Substitutions in a minibinder against a bacterial Suppressor of fused-like protein

The target is a bacterial Suppressor of fused-like domain-containing protein, or possibly one domain of it: MAHYADLTPCDYFTPDHDGKLIAVGWLARGHDYSKGVVSNDLFARLHQLLVNPWQPCVAMGAHACDFHRFTDGPSQLTLNNVTVQLGVSNLFIPSDNRLFVAPSLILHYIDAYEYAPPAEFCDAVMACPEMRSMDYLKLIRKTAPTGLFSANETVM

The starting binder has 85 residues: NDDDDEDRFYFEAYLDDDGKIQGPRAINGRGEVVYVPSEEQLEELQRQFDDGVDPDDYSPEERNELLRDFFFFRFKDEIVRAFFQ

The predicted pose of the binder on its target:
Amino acid sequence: MAHYADLTPCDYFTPDHDGKLIAVGWLARGHDYSKGVVSNDLFARLHQLLVNPWQPCVAMGAHACDFHRFTDGPSQLTLNNVTVQLGVSNLFIPSDNRLFVAPSLILHYIDAYEYAPPAEFCDAVMACPEMRSMDYLKLIRKTAPTGLFSANETVM
Amino acid sequence: NDDDDEDRFYFEAYLDDDGKIQGPRAINGRGEVVYVPSEEQLEELQRQFDDGVDPDDYSPEERNELLRDFFFFRFKDEIVRAFFQ
Repeated sequence: MAHYADLTPCDYFTPDHDGKLIAVGWLARGHDYSKGVVSNDLFARLHQLLVNPWQPCVAMGAHACDFHRFTDGPSQLTLNNVTVQLGVSNLFIPSDNRLFVAPSLILHYIDAYEYAPPAEFCDAVMACPEMRSMDYLKLIRKTAPTGLFSANETVM
Repeated sequence: NDDDDEDRFYFEAYLDDDGKIQGPRAINGRGEVVYVPSEEQLEELQRQFDDGVDPDDYSPEERNELLRDFFFFRFKDEIVRAFFQ
């Protein structure tokens, strides 16, 4: 499992991140993390965004469905009768000229380990448009590093 | 070509002079159409695009590129399902 300190560049998805892809919630054993109480509104918003989260299209140089589990944590979490899958997806949350990326297990870390994400990530989550909406797409197009986002790529 | 090219796909779609979406389709690495939205899906795509995109903010090329990206966002699950099943 990869570990990244909060608010540091994330090279997990592409080496060509240009410092724009910023890790949040990539916890690992033996590395300290911020603890605190997360509001119910923030937790519910994170859960909502994880119902059908956008994942980068790997069709540019890899297959579109080449996502894999990256952790041994719990496989799902249910809130208000809605179940989301954990460990198989990530949240890409735009903020200004940066794109925060958090593993779906962030919900588990908050719920079970008192993990408190950075305030600027929390603010970005609350401001994030509905996943896969036009408003979300516009933000992702501004914030994603060159190597992460491509909907059209011709190999031929 | 190796087999990796056959596992790729891309999207085609254009806005005509009246701002109507034309020819939306997903195409695999062999040039074969693997997904076309239904008439109902196209009407919804058109509505959401019109509601979310002010044509004064984008060049024609930028609008077509945004349209193709949005097509993928809206129909990714259907496209992937059709491509791999």

The site combines a helical stretch of the target, carrying Met134, Tyr136, Leu137, Lys138 and Arg141, with loops bearing Trp54, Arg132 and Phe149 and a short strand from Glu153 to Val155. The binder lays its third helix across this surface, with help from its second helix and N-terminal region. All structures and outcomes here are computed predictions, not laboratory measurements.

Each design is made from and compared with the parent, meaning the best design so far. Residues belong to the binder unless assigned to the target.

1. The first design combines R8P, V53I and F70D. Arg8, in the first strand, pairs with target Glu153 and touches target Ala59, Met60 and Val155. Val53 rests on target Met134, and Phe70 on target Met134 and Leu137. The design is predicted to bind worse, and it has no reliable pose. Proline may disturb the strand and aspartate may resist burial, but the effects cannot be separated.

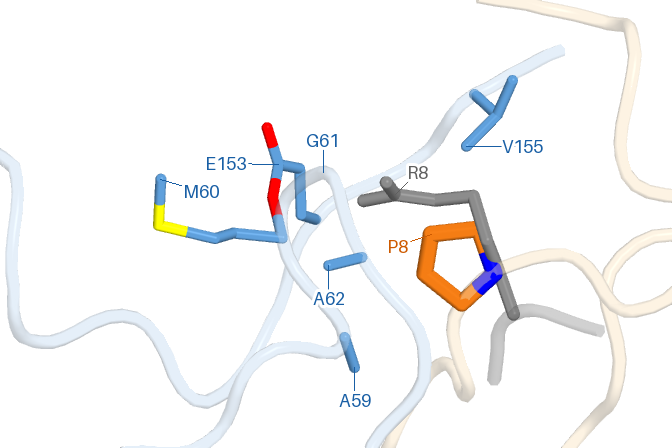
R8P laid onto the parent's pose near target Ala59, Met60, Glu153 and Val155, with the old side chain gray, the new one orange and target residues blue. Only one of the repeated predictions is pictured each time, with dashes for its possible hydrogen bonds; the description keeps to bonds found in a majority of the models.

2. F70Q alone replaces the third-helix ring covering target Met134 and Leu137. The substitution is predicted to be damaging. The binder cannot be placed with confidence, and a likely reason is that a polar amide makes a poor cover for these hydrophobic side chains.

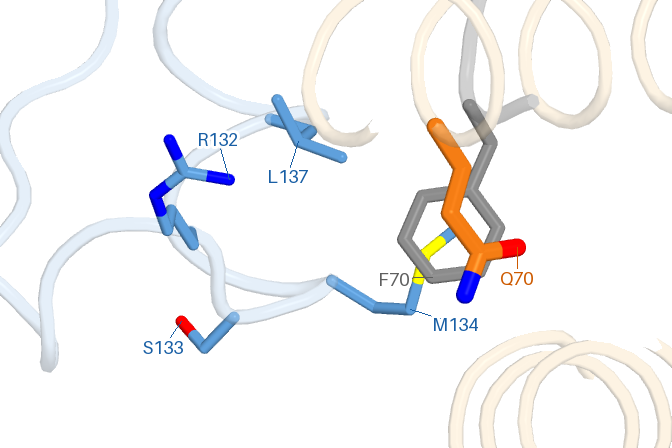
F70Q beside target Arg132, Ser133, Met134 and Leu137.

3. R8L, E65D and L66W come together. Arg8 forms a salt bridge with target Glu153, as Glu65 does with target Arg141, while Leu66 lies against target Leu137 and Arg141. This design comes out behind in the prediction. Its pose is uncertain, so lost charge pairing and crowding by the indole are only possibilities.

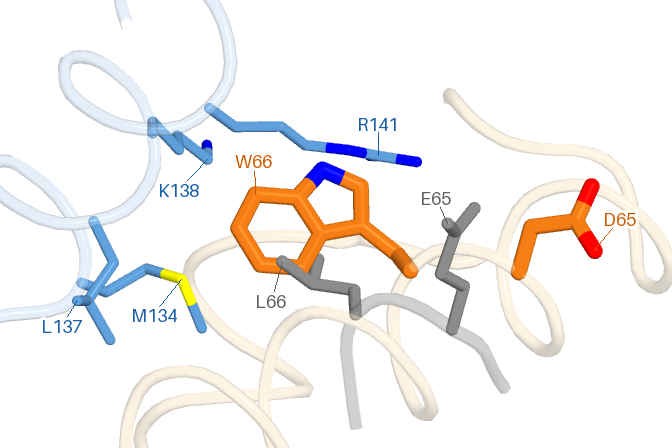
L66W and E65D near target Met134, Leu137, Lys138 and Arg141.

4. R25A trims a fourth-strand arginine that has no lasting contact with the target. It is predicted to be harmless, with no gain, and is not kept. Alanine makes no contact either, and Phe11 loses its hold on target Ala151 at no apparent cost.

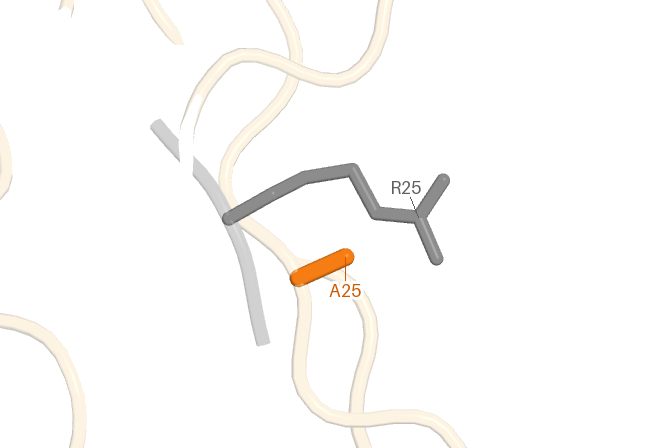
R25A, with no target residue close enough to draw.

5. R8Y puts a ring where arginine pairs with target Glu153, hydrogen-bonds to the backbone of target Ala59 and leans on target Met60 and Val155. Predicted binding is about the same, and the parent stays. The binder shifts, and Tyr8 settles against target Glu153 and Thr154, perhaps making up for the lost polar contacts.

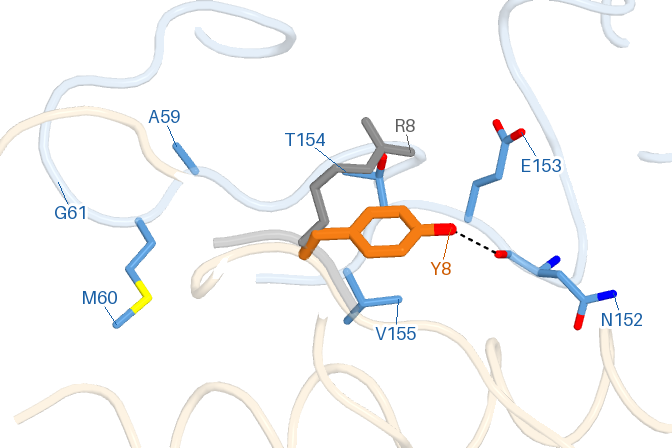
R8Y among target Ala59, Met60, Glu153, Thr154 and Val155.

6. F73M changes a third-helix residue seated among target Trp54, Arg132, Tyr136, Leu137 and Phe149. It is predicted to be strongly advantageous, and this design becomes the parent. Met73 trades target Phe149 for target Ile140, and its backbone hydrogen-bonds to target Arg132. Lys76 also gains a hydrogen bond to the backbone of target Pro56. The flexible thioether probably follows the pocket better than a rigid ring, letting the helix settle.

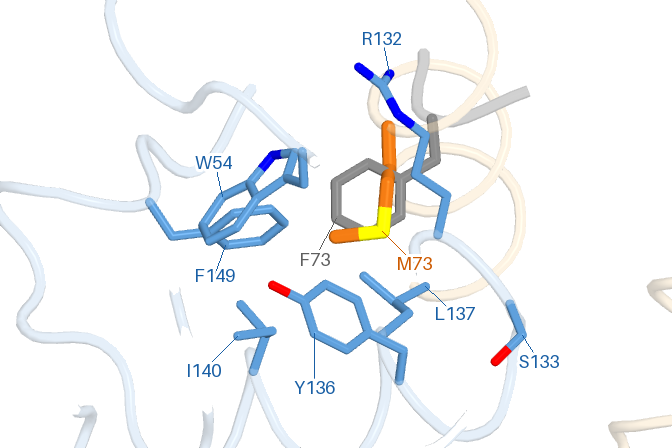
F73M among target Trp54, Arg132, Tyr136, Leu137, Ile140 and Phe149.

7. D69H, one helical turn away, replaces an aspartate that lies on target Leu137 and Phe149 and forms a salt bridge with target Arg141. The design is predicted to bind far worse. His69 keeps the packing but not the bridge, the pose moves, and Met73 leaves target Ile140. The charge pair may help hold the helix in register.

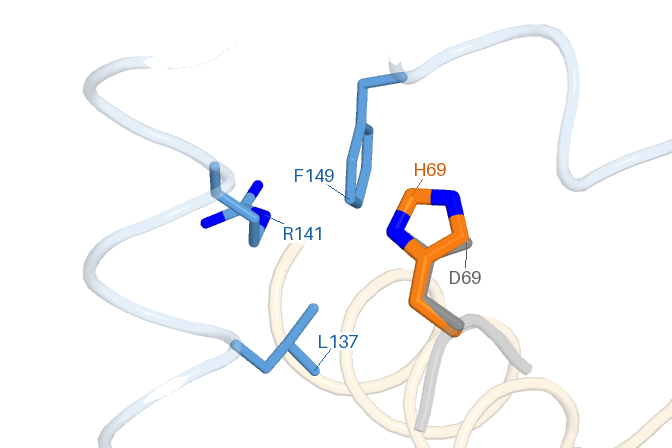
D69H beside target Leu137, Arg141 and Phe149.

8. D69W exchanges the same partner of target Arg141 for a large aromatic residue. This falls far behind in the prediction. In a shifted pose, Trp69 touches target Trp54, Leu137, Leu148 and Phe149, but the added hydrophobic contact apparently cannot replace the salt bridge.

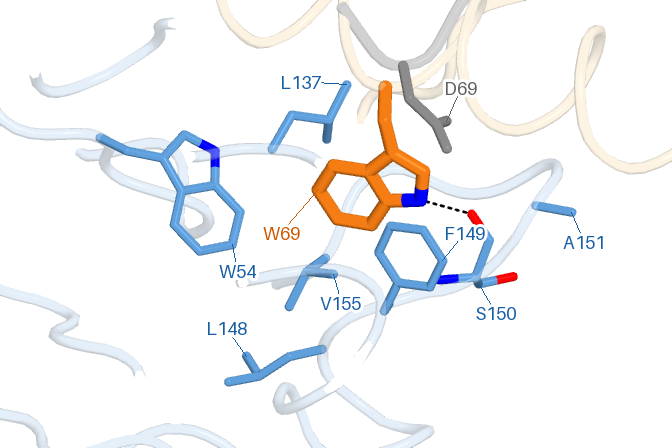
D69W with target Trp54, Leu137, Leu148 and Phe149.

9. D7N, F11M and F84R alter the periphery. In this parent Asp7 only grazes target Met60, and neither phenylalanine has a stable target contact. The set is predicted to be tolerated, without benefit, and is not carried forward. Met11 brushes target Ala151 and Asn152, while Asn7 and Arg84 stay free, so little seems to be gained or lost.

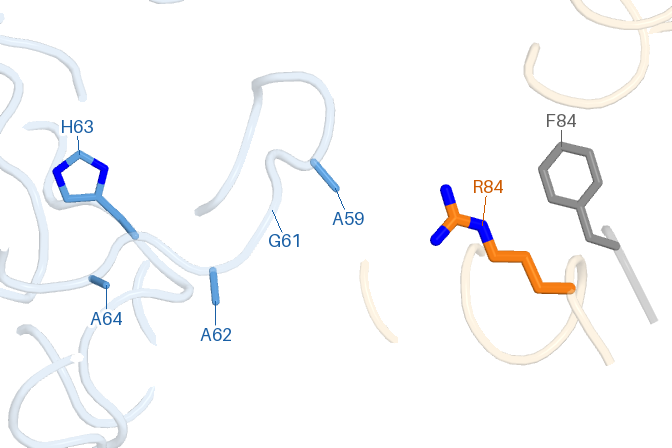
F84R near target Ala59, Gly61, Ala62, His63 and Ala64.

10. R8E, F49I and F84Q are combined. Arg8 now only skims target Ala151 to Glu153, Phe49 in the second helix rests on target Met134, and Phe84 is unengaged. The prediction is essentially unchanged, so the parent stays. Glu8 has no steady partner, Ile49 loosens on target Met134, Gln84 grazes target Ala62, and Tyr58 gains a hydrogen bond to target Lys138. Small gains and losses may cancel.

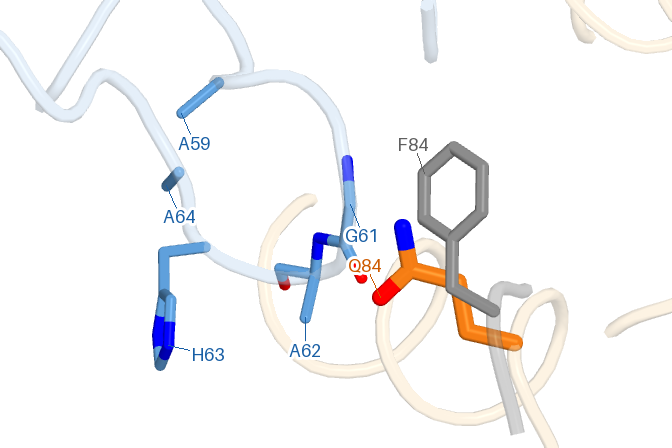
F84Q near target Ala59, Gly61, Ala62, His63 and Ala64.

11. V53T, F70L and F84K change a loop valine on target Met134, the ring over target Ser133, Met134 and Leu137, and the unengaged Phe84. Together they are predicted to be harmful. Thr53 hardly reaches target Met134, Leu70 keeps the hydrophobic partners but loses target Ser133, and Lys84 finds no partner. Thinner packing around target Met134 is a plausible cause, though no single substitution can be blamed.

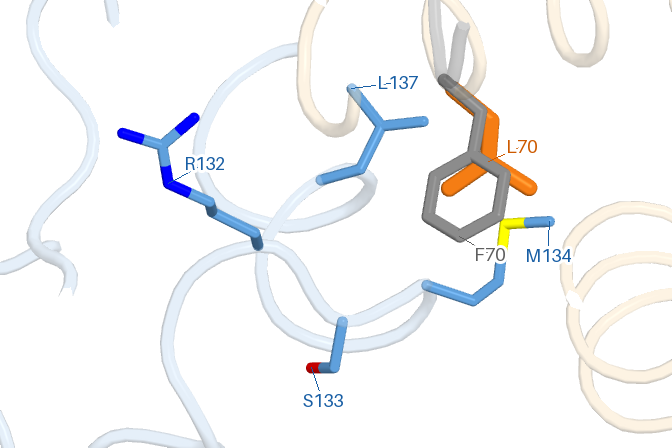
F70L beside target Arg132, Ser133, Met134 and Leu137.

12. R74A shortens a third-helix arginine that lies against target Arg132. The predicted damage is large. Ala74 scarcely reaches that residue, while Lys76 picks up target Cys57. Arginines can stack despite their like charge, and losing such packing may matter, but the contacts do not fully explain so large an effect.

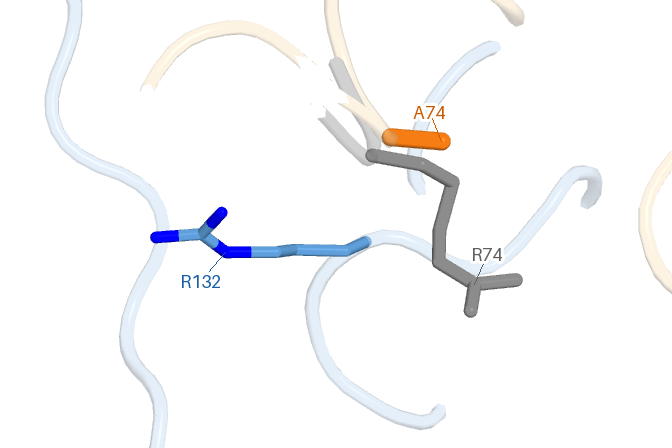
R74A beside target Arg132.

13. D7E, R8L and R68N come next. Asp7 and Arg8 lightly touch target Met60 and target Ala151 to Glu153, respectively, and Arg68 in the third helix leans on target Glu153. The design is predicted to bind worse. The binder shifts and none of the new residues holds a contact, which may reflect a looser grip near the target's C-terminus.

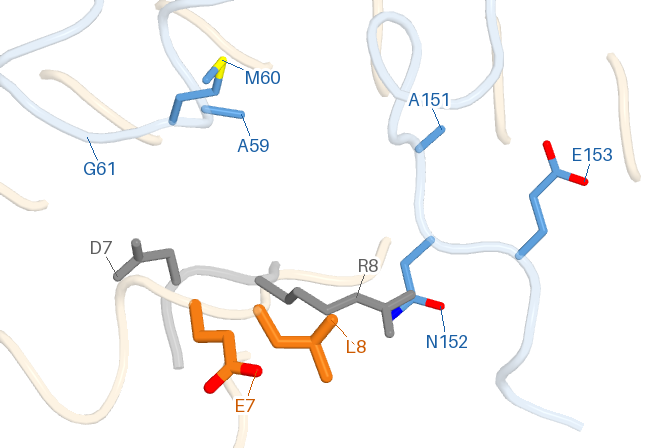
R8L and D7E near target Met60, Ala151, Asn152 and Glu153.

14. D7L, I27M and L66P replace an aspartate grazing target Met60, a fourth-strand isoleucine with no stable target contact, and a leucine against target Arg141. The combination is predicted to be severely damaging, and no dependable pose emerges. Proline inside the third helix is the natural suspect, since it breaks helical hydrogen bonding, but it is not tested alone.

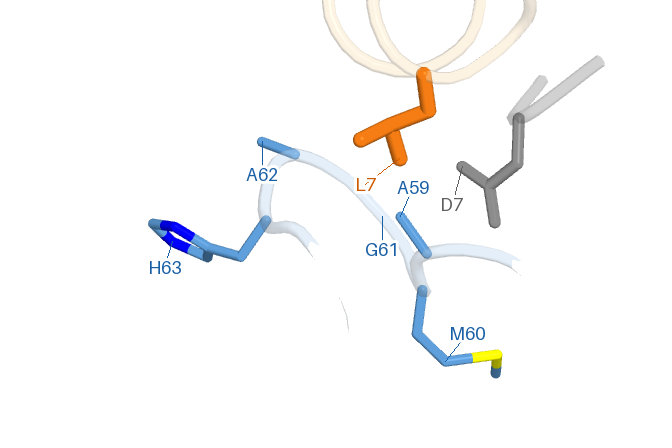
D7L laid onto the parent's pose near target Ala59 to His63.

15. D69E adds a methylene to the acid that pairs with target Arg141 and lies on target Leu137 and Phe149. It comes out behind in the prediction, though less so than histidine or tryptophan. Glu69 retains both bridge and packing, so lost contacts are not the explanation. The longer chain may simply fit the gap less comfortably.

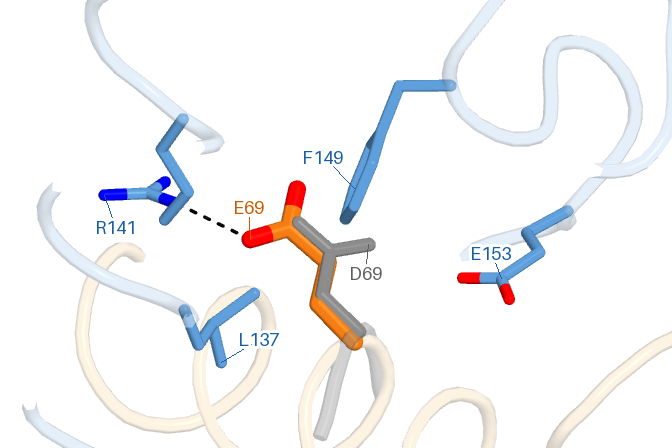
D69E with target Leu137, Arg141, Phe149 and Glu153.

16. F9L changes a first-strand residue that only brushes target Asn152. The substitution is predicted to be helpful and joins F73M in the parent. Leu9 lies against target Glu153 and Val155 and forms a main-chain hydrogen bond with the former. Asp7 pairs backbone to backbone with target Val155, while Phe72 reaches target Glu153 and Phe83 target Val155. The smaller side chain probably lets the target's strand come close enough to pair with the binder's.

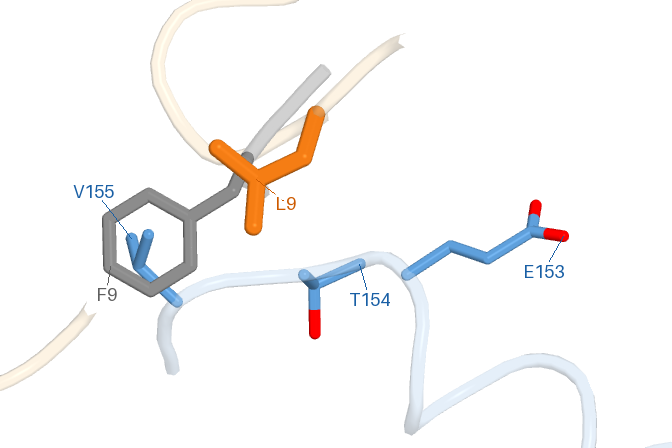
F9L beside target Glu153, Thr154 and Val155.

17. F11M, R68I and K76Q are made together. Phe11 is unengaged, and Arg68 forms a salt bridge with target Glu153. Lys76 hydrogen-bonds to the target backbone at Pro56, Ala151 and Thr154 and touches target Val58 and Asn152. The design is predicted to bind better and becomes the parent. Met11 rests on target Ala151, and Ile68 grazes target Ala151 and Asn152. Gln76 hydrogen-bonds to target Trp54 and the backbone of target Gln55, and lies on target Cys57. The strand pairing also adjusts: Asp7 and Leu9 exchange target Val155 for Met156, Leu9 adds a main-chain bond to target Thr154, and Phe72 leaves target Glu153. Either the amide's fit or the new pairing could contribute, but no substitution is isolated.

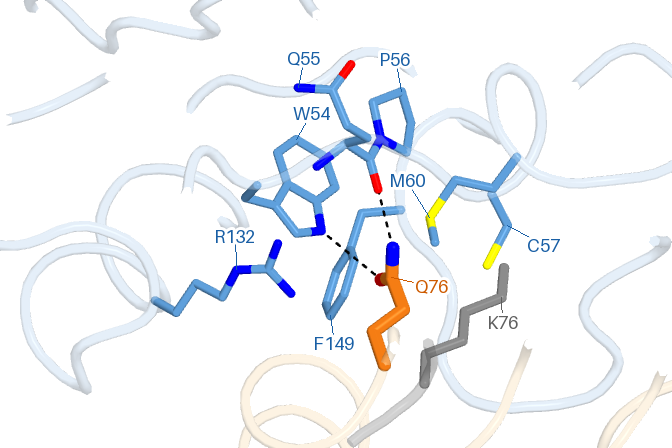
K76Q among target Trp54, Gln55, Pro56 and Cys57.

18. F83W enlarges a ring near the end of the third helix that rests on target Met156. It is predicted to be harmful. Trp83 holds no steady contact, Leu9 loses its main-chain bond to target Glu153, Met11 leaves target Ala151, and Phe72 leaves target Phe149. The indole may be too bulky, unsettling the target's C-terminal segment.

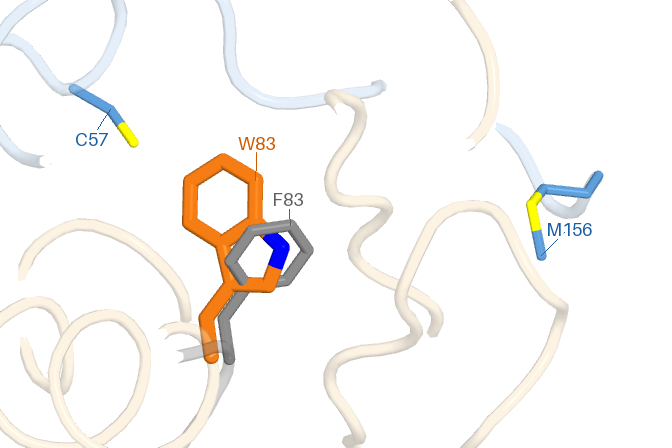
F83W near target Cys57 and Met156.

The best design overall is design 17, which carries F9L, F11M, R68I, F73M and K76Q and is predicted to bind far better than the start, with a confidently modelled interface: NDDDDEDRLYMEAYLDDDGKIQGPRAINGRGEVVYVPSEEQLEELQRQFDDGVDPDDYSPEERNELLIDFFFMRFQDEIVRAFFQ

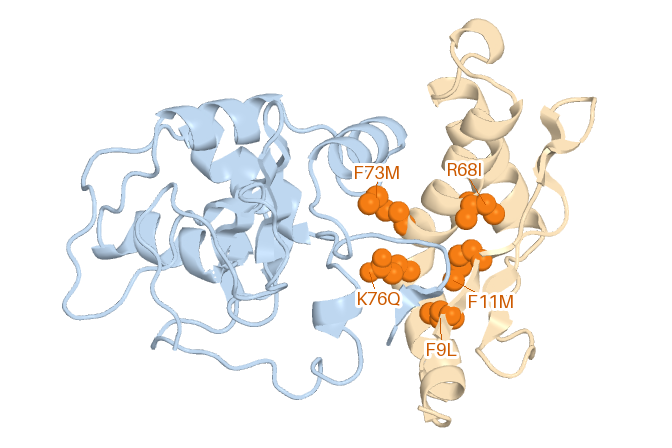
The whole final complex, with the target pale blue, the binder pale orange and side chains that differ from the start as orange spheres.

The predictions favor a binder whose third helix fits closely against the target's hydrophobic patch. Position 73 does better with methionine than phenylalanine in the pocket lined by target Trp54, Tyr136, Leu137 and Ile140. Position 70 appears to need a large hydrophobic side chain such as phenylalanine, which covers target Met134 together with Phe49 and Val53. At the rim, the favored residues are a short acid at 69 facing target Arg141, arginine rather than alanine at 74 and, on evidence from a combined design only, glutamine at 76 beside target Trp54.

They also favor backbone pairing with the target's C-terminal segment, supported by leucine at 9 and phenylalanine at 83 against target Met156. Positions 8, 25 and 84 look more permissive in the parents where they are varied, although Arg8 and Phe84 both touch the target in the final model. The changes to avoid are a polar residue at 70, loss or lengthening of the acid at 69, truncation at 74, extra bulk at 83 and, probably, proline within the contacting helix or strand.